Engineer: The target is transcription elongation factor GreAB from Betaproteobacteria, with this sequence: MNTTLSNTERMLTEIDYFRLSKLDKLSYPIELEDGLDAAEVVDSAEIPDDVVTMNSLFVIADDTTGHRTQLRLCYPGNAAPAQGNISVLSPAGASMLGLRCGAIASWRSLQGEVRFARIVELLFQPEAAGDYSL

The starting nanobody, numbered sequentially along its chain, is: QVQLQESGGGLVQPGGSLRLSCAASGFIDSIILIRWYRQAPGEEREFVAFIFIDLPKNNYADSVKGRFTISRDNGKNTLYLQMNSLKPEDTAVYFCVALLETLQDSWGQGTQVTVSS

Computed backbone of the complex, before any changes:
Amino acid sequence: MNTTLSNTERMLTEIDYFRLSKLDKLSYPIELEDGLDAAEVVDSAEIPDDVVTMNSLFVIADDTTGHRTQLRLCYPGNAAPAQGNISVLSPAGASMLGLRCGAIASWRSLQGEVRFARIVELLFQPEAAGDYSL
Amino acid sequence: QVQLQESGGGLVQPGGSLRLSCAASGFIDSIILIRWYRQAPGEEREFVAFIFIDLPKNNYADSVKGRFTISRDNGKNTLYLQMNSLKPEDTAVYFCVALLETLQDSWGQGTQVTVSS
């Protein structure tokens, strides 16, 4: 038995893990590489309803200002940052994948600064709505 | 279409071992992963383990971690569930289930495992 994972444990559905494995790995930010390597992969029906999965709609809070922002985590072809649809290939998006409500995402900006956001609330999770094919 | 056939079930004493097999046929190149589930009478199906065919992740239910090992035969269309240190609560019908690239499941017929003194 290996040691227990930290409070930043990540969980992915098997379908999300498979689909992400099909993306060009040269496009992966380090946050995605690390997240995929560390993640526990589970059956889509078994994932807790407070985990950020692909196509989830959720709220983050800026750790410094407390300002809340609604985001949707999406595959790159559906990215629309002005509408809150962030790509899983972005450092921020990759850092939020698989986290539960209450967890803090961290990522490195293009300027090299470390950024933080807390996952506050899941508004919609495809798996909780019974949709395993989004 | 993918067809699955389980085998290797039977009666075993507590502390014993069994090895279940799941043989796949048909359009097997479409299989993404194989799961094992189990179901005791009057209970809901319970996840046991899964393994991806071509990706480096697997997982086990907490109740079987350290006792069960899922594997596959290189170049063969057979997956295995090695079940060690068996307990009476492992008694169930065990199913292998393939997740296909269409995101549909294909189920086997099940094999009975009974752990009893």
């Amino acid at each position: 038995m290996n040691t227990t994972l930290s409070n930043t444990e990540r969980m992915l559905t098997e379908i999300d893990y498979f689909r992400l494995s099909k993306l060009d790995k040269l496009s992966y930010p380090i946050e995605l590489e690390d997240g995929l390597d560390a993640a526990e992969v589970v059956d889509s029906a078994e994932i807790p309803d407070d985990v950020v999965t692909m196509n989830s709609l959720f709220v983050i809070a800026d750790d410094t200002t407390g300002h809340r922002t609604q985001l949707r985590l999406c595959y790159p072809g559906n990215a629309a940052p002005a509408q809150g649809n962030i790509s899983v290939l972005s450092p921020a998006g990759a850092s939020m994948l698989g986290l539960r409500c209450g967890a803090i995402a961290s990522w490195r900006s293009l300027q090299g600064e470390v950024r933080f956001a807390r996952i506050v609330e899941l508004l919609f999770q495809p798996e909780a709505a019974g949709d395993y094919s989004l | 279409q993918v067809q699955l056939q389980e085998s290797g079930g039977g009666l075993v004493q507590p502390g014993g071992s069994l090895r279940l097999s799941c043989a796949a046929s048909g359009f097997i190149d479409s299989i993404i992963l194989i799961r094992w589930y189990r179901q005791a009478p009057g209970e809901e199906r319970e996840f046991v383990a899964f393994i991806f065919i071509d990706l480096p992740k697997n997982n086990y239910a907490d109740s079987v971690k350290g006792r069960f090992t899922i594997s596959r035969d290189n170049g063969k269309n057979t997956l295995y569930l090695q079940m060690n240190s068996l307990k009476p609560e492992d008694t169930a019908v065990y199913f292998c289930v393939a997740l296909l690239e269409t995101l549909q499941d294909s189920w086997g017929q099940g094999t009975q495992v009974t752990v009893s003194s």

Analyst: All structures and binding effects discussed here are computed predictions, not measurements.

Engineer: What does N59W do in the binder's CDR2?

Analyst: Predicted binding is essentially unchanged. N59 hydrogen-bonds to target E40 and the V41 backbone. Tryptophan keeps the E40 bond and trades the backbone bond for packing against E40, V42 and E46, apparently an even exchange. The starting design remains the parent, the best so far and the base for further mutations.

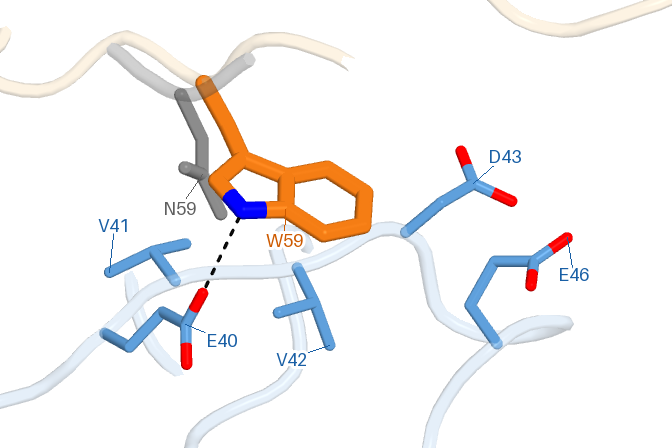
N59W beside target E40, V41, V42 and E46, with the old side chain gray, the new one orange and target residues blue. Here and below, any dashes link polar atoms that lie close in one sampled model; some don't hold up in repeat predictions, and the text doesn't count them.

Engineer: And L33Q in CDR1, with F52V and P56S in CDR2?

Analyst: That design comes out far behind in the prediction. In the parent, L33 touches target E14, F52 lies against E14, Y17 and V41, and P56 only grazes Y17. The variant has no reliable pose. Losing hydrophobic surface could explain it, but no single mutation can be blamed.

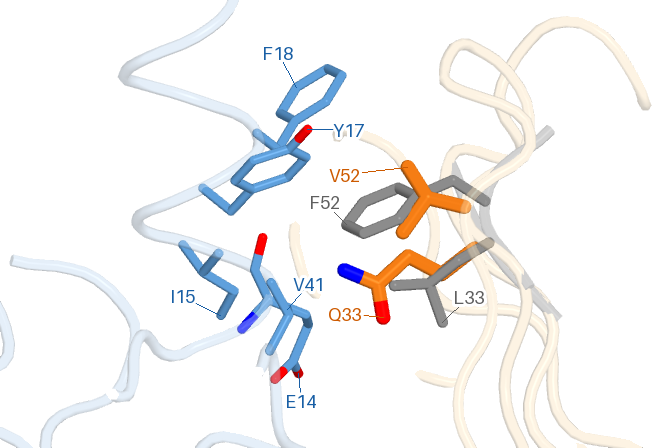
F52V and L33Q overlaid on the parent's pose, near target E14, Y17 and V41.

Engineer: What about I32D, L33H and R35H, all in CDR1?

Analyst: They are expected to reduce affinity sharply. The parent's I32 meets target F18, L33 meets E14, and R35 forms salt bridges with E14 and D43. The variant cannot be placed confidently. Histidine is shorter than arginine and mostly neutral, while aspartate is a poor partner for an aromatic ring, so several losses may combine.

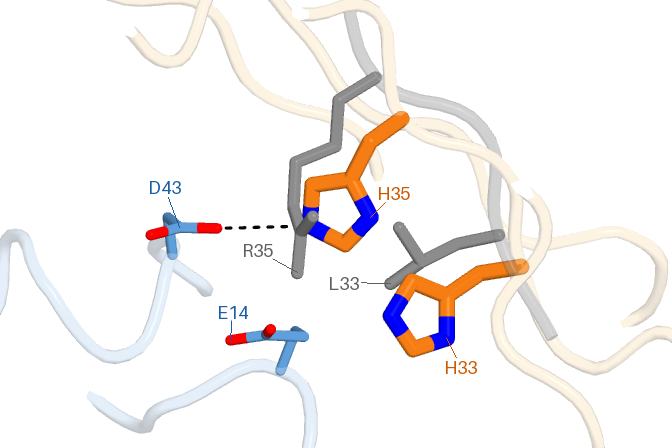
R35H and L33H with target E14 and D43.

Engineer: Suppose K57G in CDR2 is paired with L103D in CDR3.

Analyst: The pair is predicted to impair binding severely. K57 lies along target Y17 and V41 and hydrogen-bonds to the backbone of L36, D37 and A39; L103 touches I15 and S133. No dependable pose emerges. Glycine has no side chain to reach those partners, and aspartate would bring charge to hydrophobic I15.

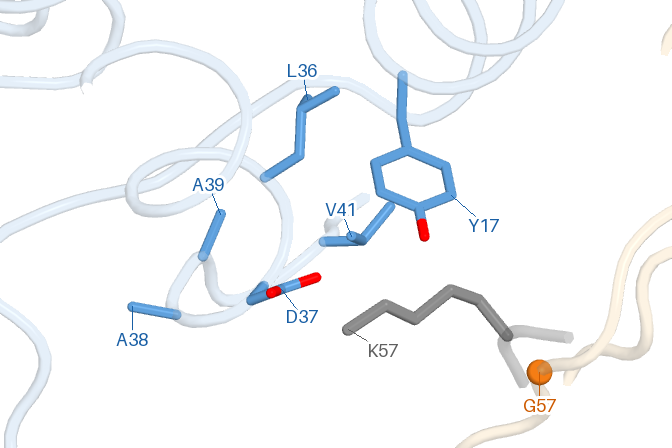
K57G with target Y17, L36, D37, A39 and V41.

Engineer: How does F50W in CDR2 fare?

Analyst: It comes out level in the prediction, so the parent stays. Tryptophan covers target V41 and V42 just as phenylalanine does. Meanwhile, binder F52 loses contact with V41 and N59 loses its bond to E40. The larger ring seems tolerated but finds no new partner.

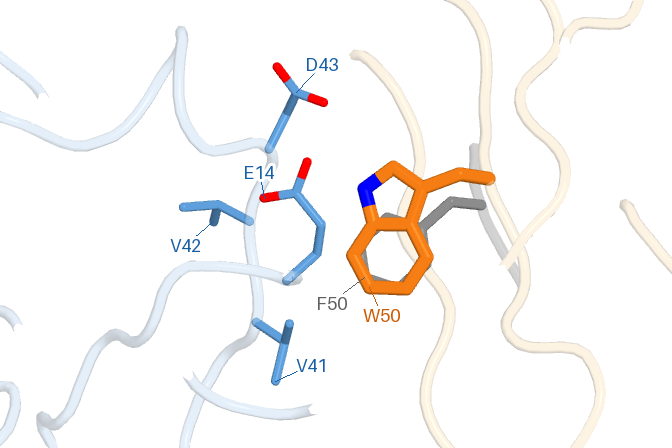
F50W with target E14, V41, V42 and D43.

Engineer: What happens with I32P and L33F in CDR1, plus L55E in CDR2?

Analyst: The design falls far behind in the prediction. In the parent, I32 and L33 touch target F18 and E14, and L55 rests against Y17, F18 and S21. The variant's placement is uncertain. Proline might distort the loop, and glutamate would put charge against aromatic rings.

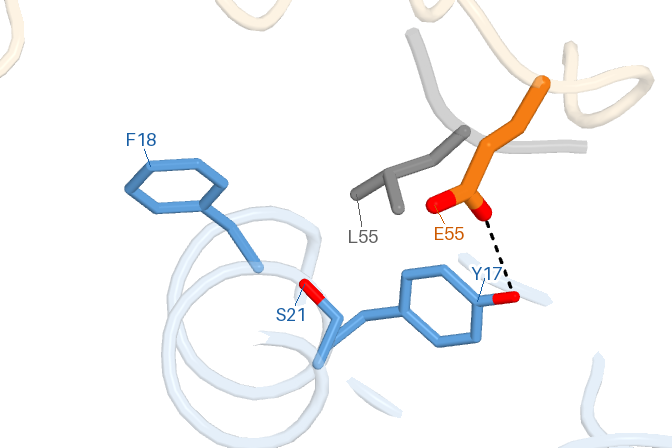
L55E with target Y17, F18 and S21.

Engineer: And L55N with K57D?

Analyst: These are expected to reduce affinity greatly, and the modelled pose is unreliable. Asparagine offers less hydrophobic surface than leucine to target Y17 and F18. Aspartate cannot donate the hydrogen bonds that K57 gives to the target backbone. Either change could matter.

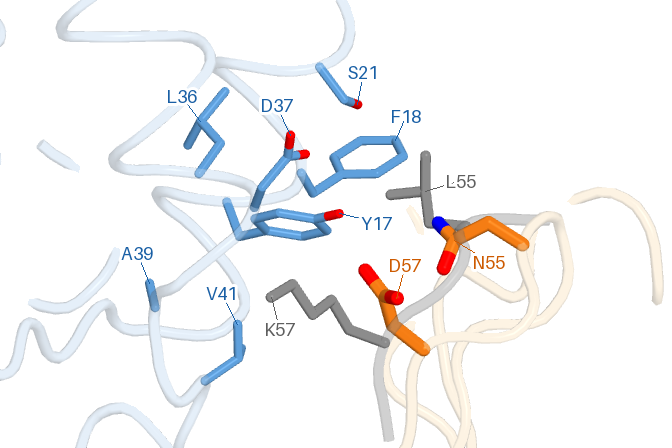
K57D and L55N superimposed on the parent's pose, near target Y17, F18, L36, D37 and A39.

Engineer: What does D54S do in CDR2?

Analyst: It is predicted to improve binding, and this design becomes the parent. Neither aspartate nor serine holds a steady target contact here. Elsewhere, binder framework residue F47 gains contact with target D43 and E46, and F50 reaches E14, while F52 leaves V41. The effect looks indirect, perhaps from a loop adjustment or less negative charge near an acidic surface.

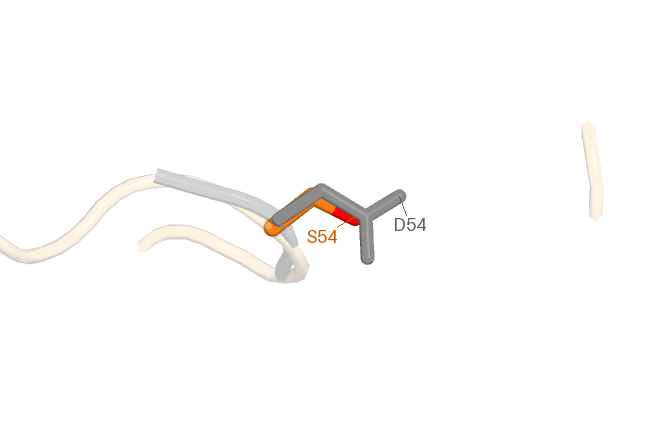
D54S, with no target residue close enough to be drawn.

Engineer: What about I32A, R35K and L103I together?

Analyst: They come out ahead in the prediction, and all carry forward alongside S54. A32 still touches target F18. K35 keeps the salt bridges to E14 and D43 and also packs against E14. I103 adds F18 to the I15 and S133 contacts. Binder F52 and E101 reach F18 too, although K57 loses its bond to the L36 backbone. Closer packing around F18 may explain the gain, but the credit belongs to the set.

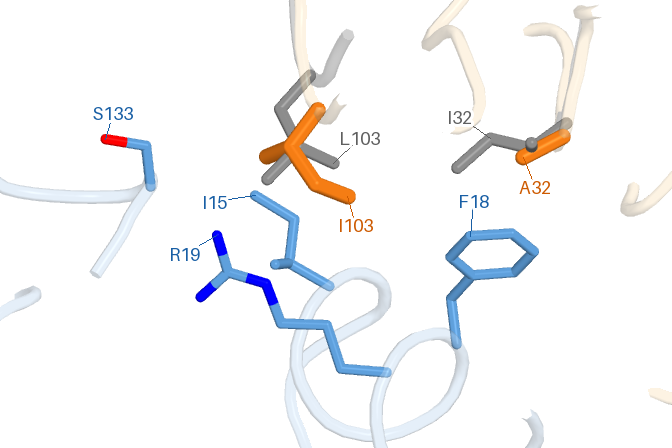
L103I and I32A with target I15, F18, R19 and S133.

Engineer: How about K35Y, N59M and I103L?

Analyst: The combination is predicted to impair binding badly. Y35 touches and hydrogen-bonds to target E14, but the salt bridges disappear. M59 swaps the bonds to E40 and V41 for contact with V42 and D43. L103 keeps I15 and gains R19, losing F18 and S133, and binder F47 leaves E46. The added packing seems unable to replace the lost polar interactions.

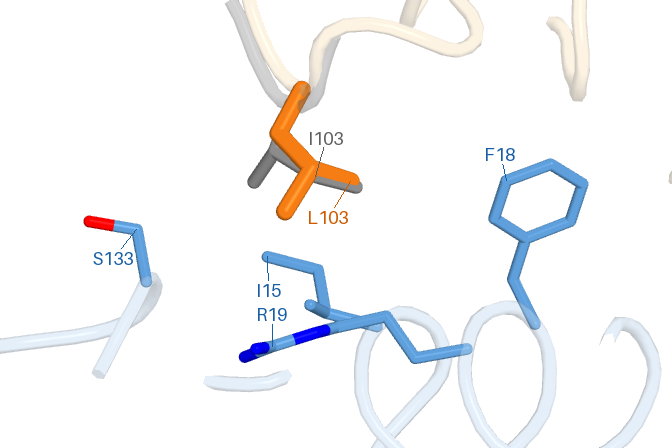
I103L with target I15, F18, R19 and S133.

Engineer: And F52D and L55D, with L99R in CDR3?

Analyst: A large drop in affinity is expected, with no trustworthy pose. The parent's F52 and L55 both cover target Y17 and F18, while L99 only brushes E14 and I15. Aspartates would replace that hydrophobic cover with charge, and arginine might crowd the interface.

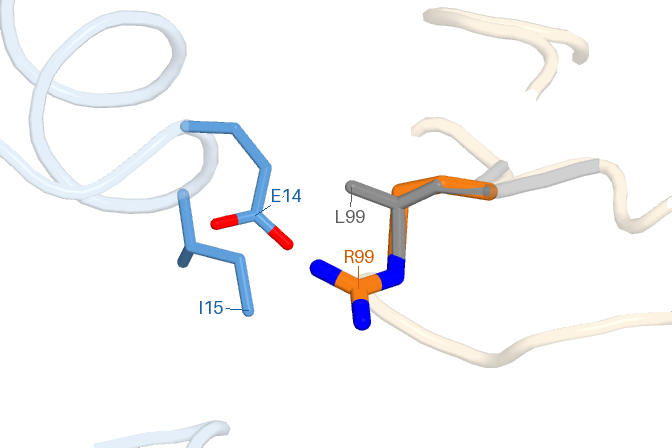
L99R laid onto the parent's pose, near target E14 and I15.

Engineer: What does A32Y do on its own?

Analyst: It comes out behind in the prediction. Tyrosine touches target F18, as alanine does, but binder F52 shifts from F18 to V41, and K35 gains packing against D43. The bulky ring may disturb the arrangement around F18, so alanine stays.

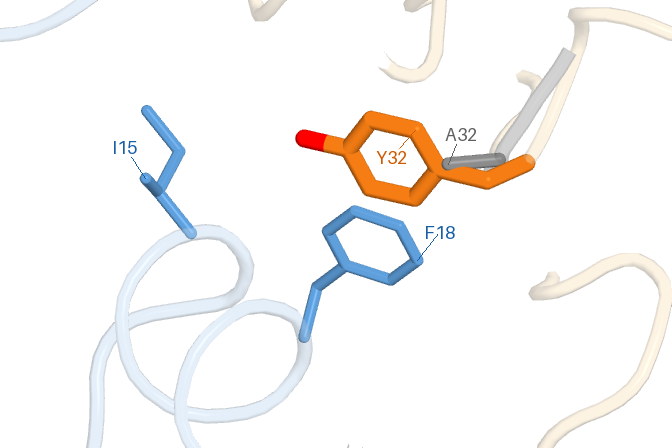
A32Y with target I15 and F18.

Engineer: Suppose the mutations are K35Q, F50Y and N59D.

Analyst: They are predicted to impair binding heavily, leaving the pose unresolved. Glutamine lacks the charge that pairs K35 with target E14 and D43. Tyrosine adds a hydroxyl where F50 meets E14, V41, V42 and D43, and D59 would face the like charge of E40. Poorer charge matching is a plausible cause.

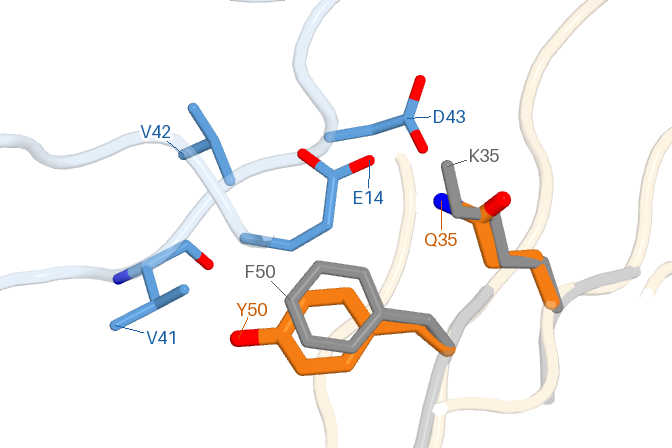
F50Y and K35Q overlaid on the parent's pose, near target E14, V41, V42 and D43.

Engineer: What about K35R, F52Y and K57V?

Analyst: That design is expected to reduce affinity. R35 keeps the salt bridges but loses the packing against target E14. Y52 retains E14, Y17 and F18 and adds a bond to the E14 backbone. V57 still touches Y17 and V41 but cannot bond to the D37 and A39 backbone. Binder N59 also loses its E40 bond, while Y37 and L99 gain packing against target D43 and I15, respectively. The lost hydrogen bonds may outweigh the gains.

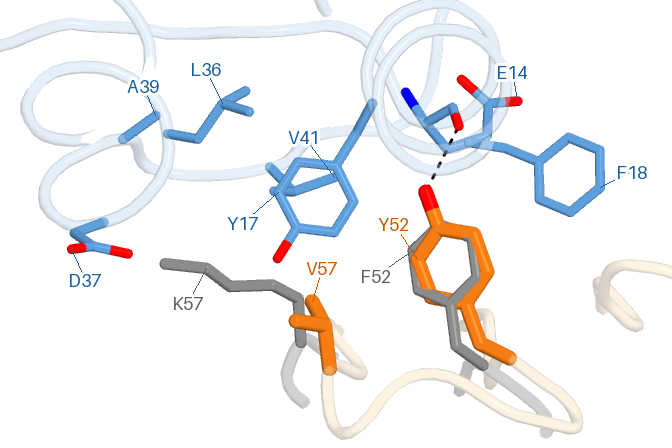
F52Y and K57V with target E14, Y17, F18, D37, A39 and V41.

Engineer: How do F50L and N59G fare?

Analyst: They come out behind in the prediction. L50 keeps only target V41, giving up E14, V42 and D43. G59 loses the hydrogen bonds and scarcely reaches V41. Binder F52 regains V41 and K57 regains the L36 backbone, but binder D62 now sits near the like-charged target E40. The smaller side chains probably leave this strand poorly covered.

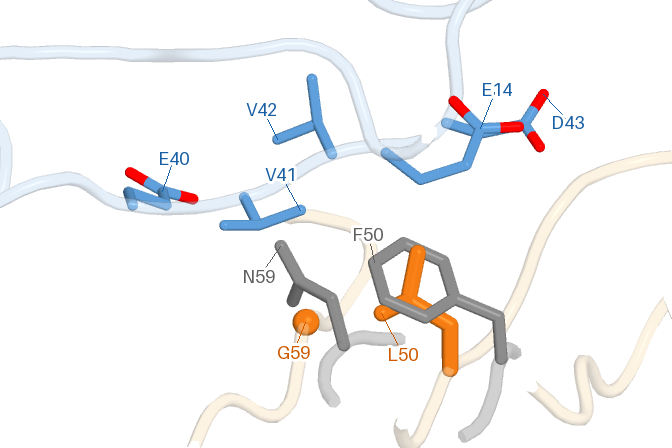
F50L and N59G with target E14, E40, V41, V42 and D43.

Engineer: And F52W with I53R in CDR2?

Analyst: This pair is expected to enhance affinity, and both are kept. W52 touches target E14, Y17 and F18, like the phenylalanine it replaces. Neither isoleucine nor arginine at 53 has a steady target contact, but the backbone of binder P56 gains a hydrogen bond to Y17. The broader ring may fit better, or the positive charge may suit the acidic target; the contacts do not separate these possibilities.

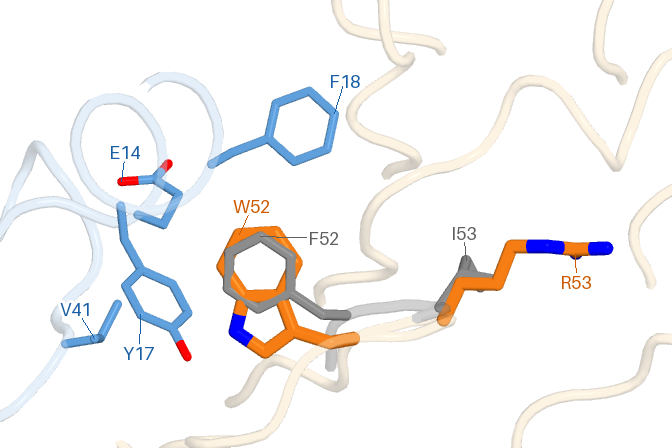
F52W and I53R near target E14, Y17, F18 and V41.

Engineer: Which design is best overall?

Analyst: That one, carrying I32A, R35K, F52W, I53R, D54S and L103I. It comes out far ahead of the start in the prediction, with a confidently modelled interface. Its sequence is: QVQLQESGGGLVQPGGSLRLSCAASGFIDSIALIKWYRQAPGEEREFVAFIWRSLPKNNYADSVKGRFTISRDNGKNTLYLQMNSLKPEDTAVYFCVALLETIQDSWGQGTQVTVSS

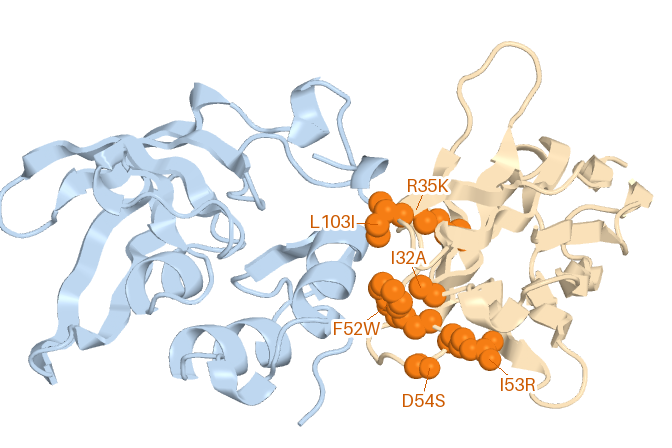
The whole final complex, with the target pale blue, the binder pale orange and side chains that differ from the start as orange spheres.

Engineer: So what does this target want from a binder?

Analyst: The predictions favor hydrophobic cover for the target helix bearing I15, Y17 and F18, supplied by binder W52, L55 and I103, with a small residue at 32. They favor a positive side chain at binder 35 for target E14 and D43, supported by a hydrogen bond from framework Y37 to D43.

Along the target's E40 to V42 strand and adjoining loop, they favor an aromatic at binder 50, lysine at 57 to reach the backbone, and a hydrogen-bond donor such as asparagine or tryptophan at 59. Serine is preferred to aspartate at 54, even without direct contact.

The changes to avoid are tyrosine at 32 and, judging from combined mutations, removing the charge at 35 or 57, shrinking 50 and 59 together, or placing acidic residues against the target's hydrophobic patch or its carboxylates.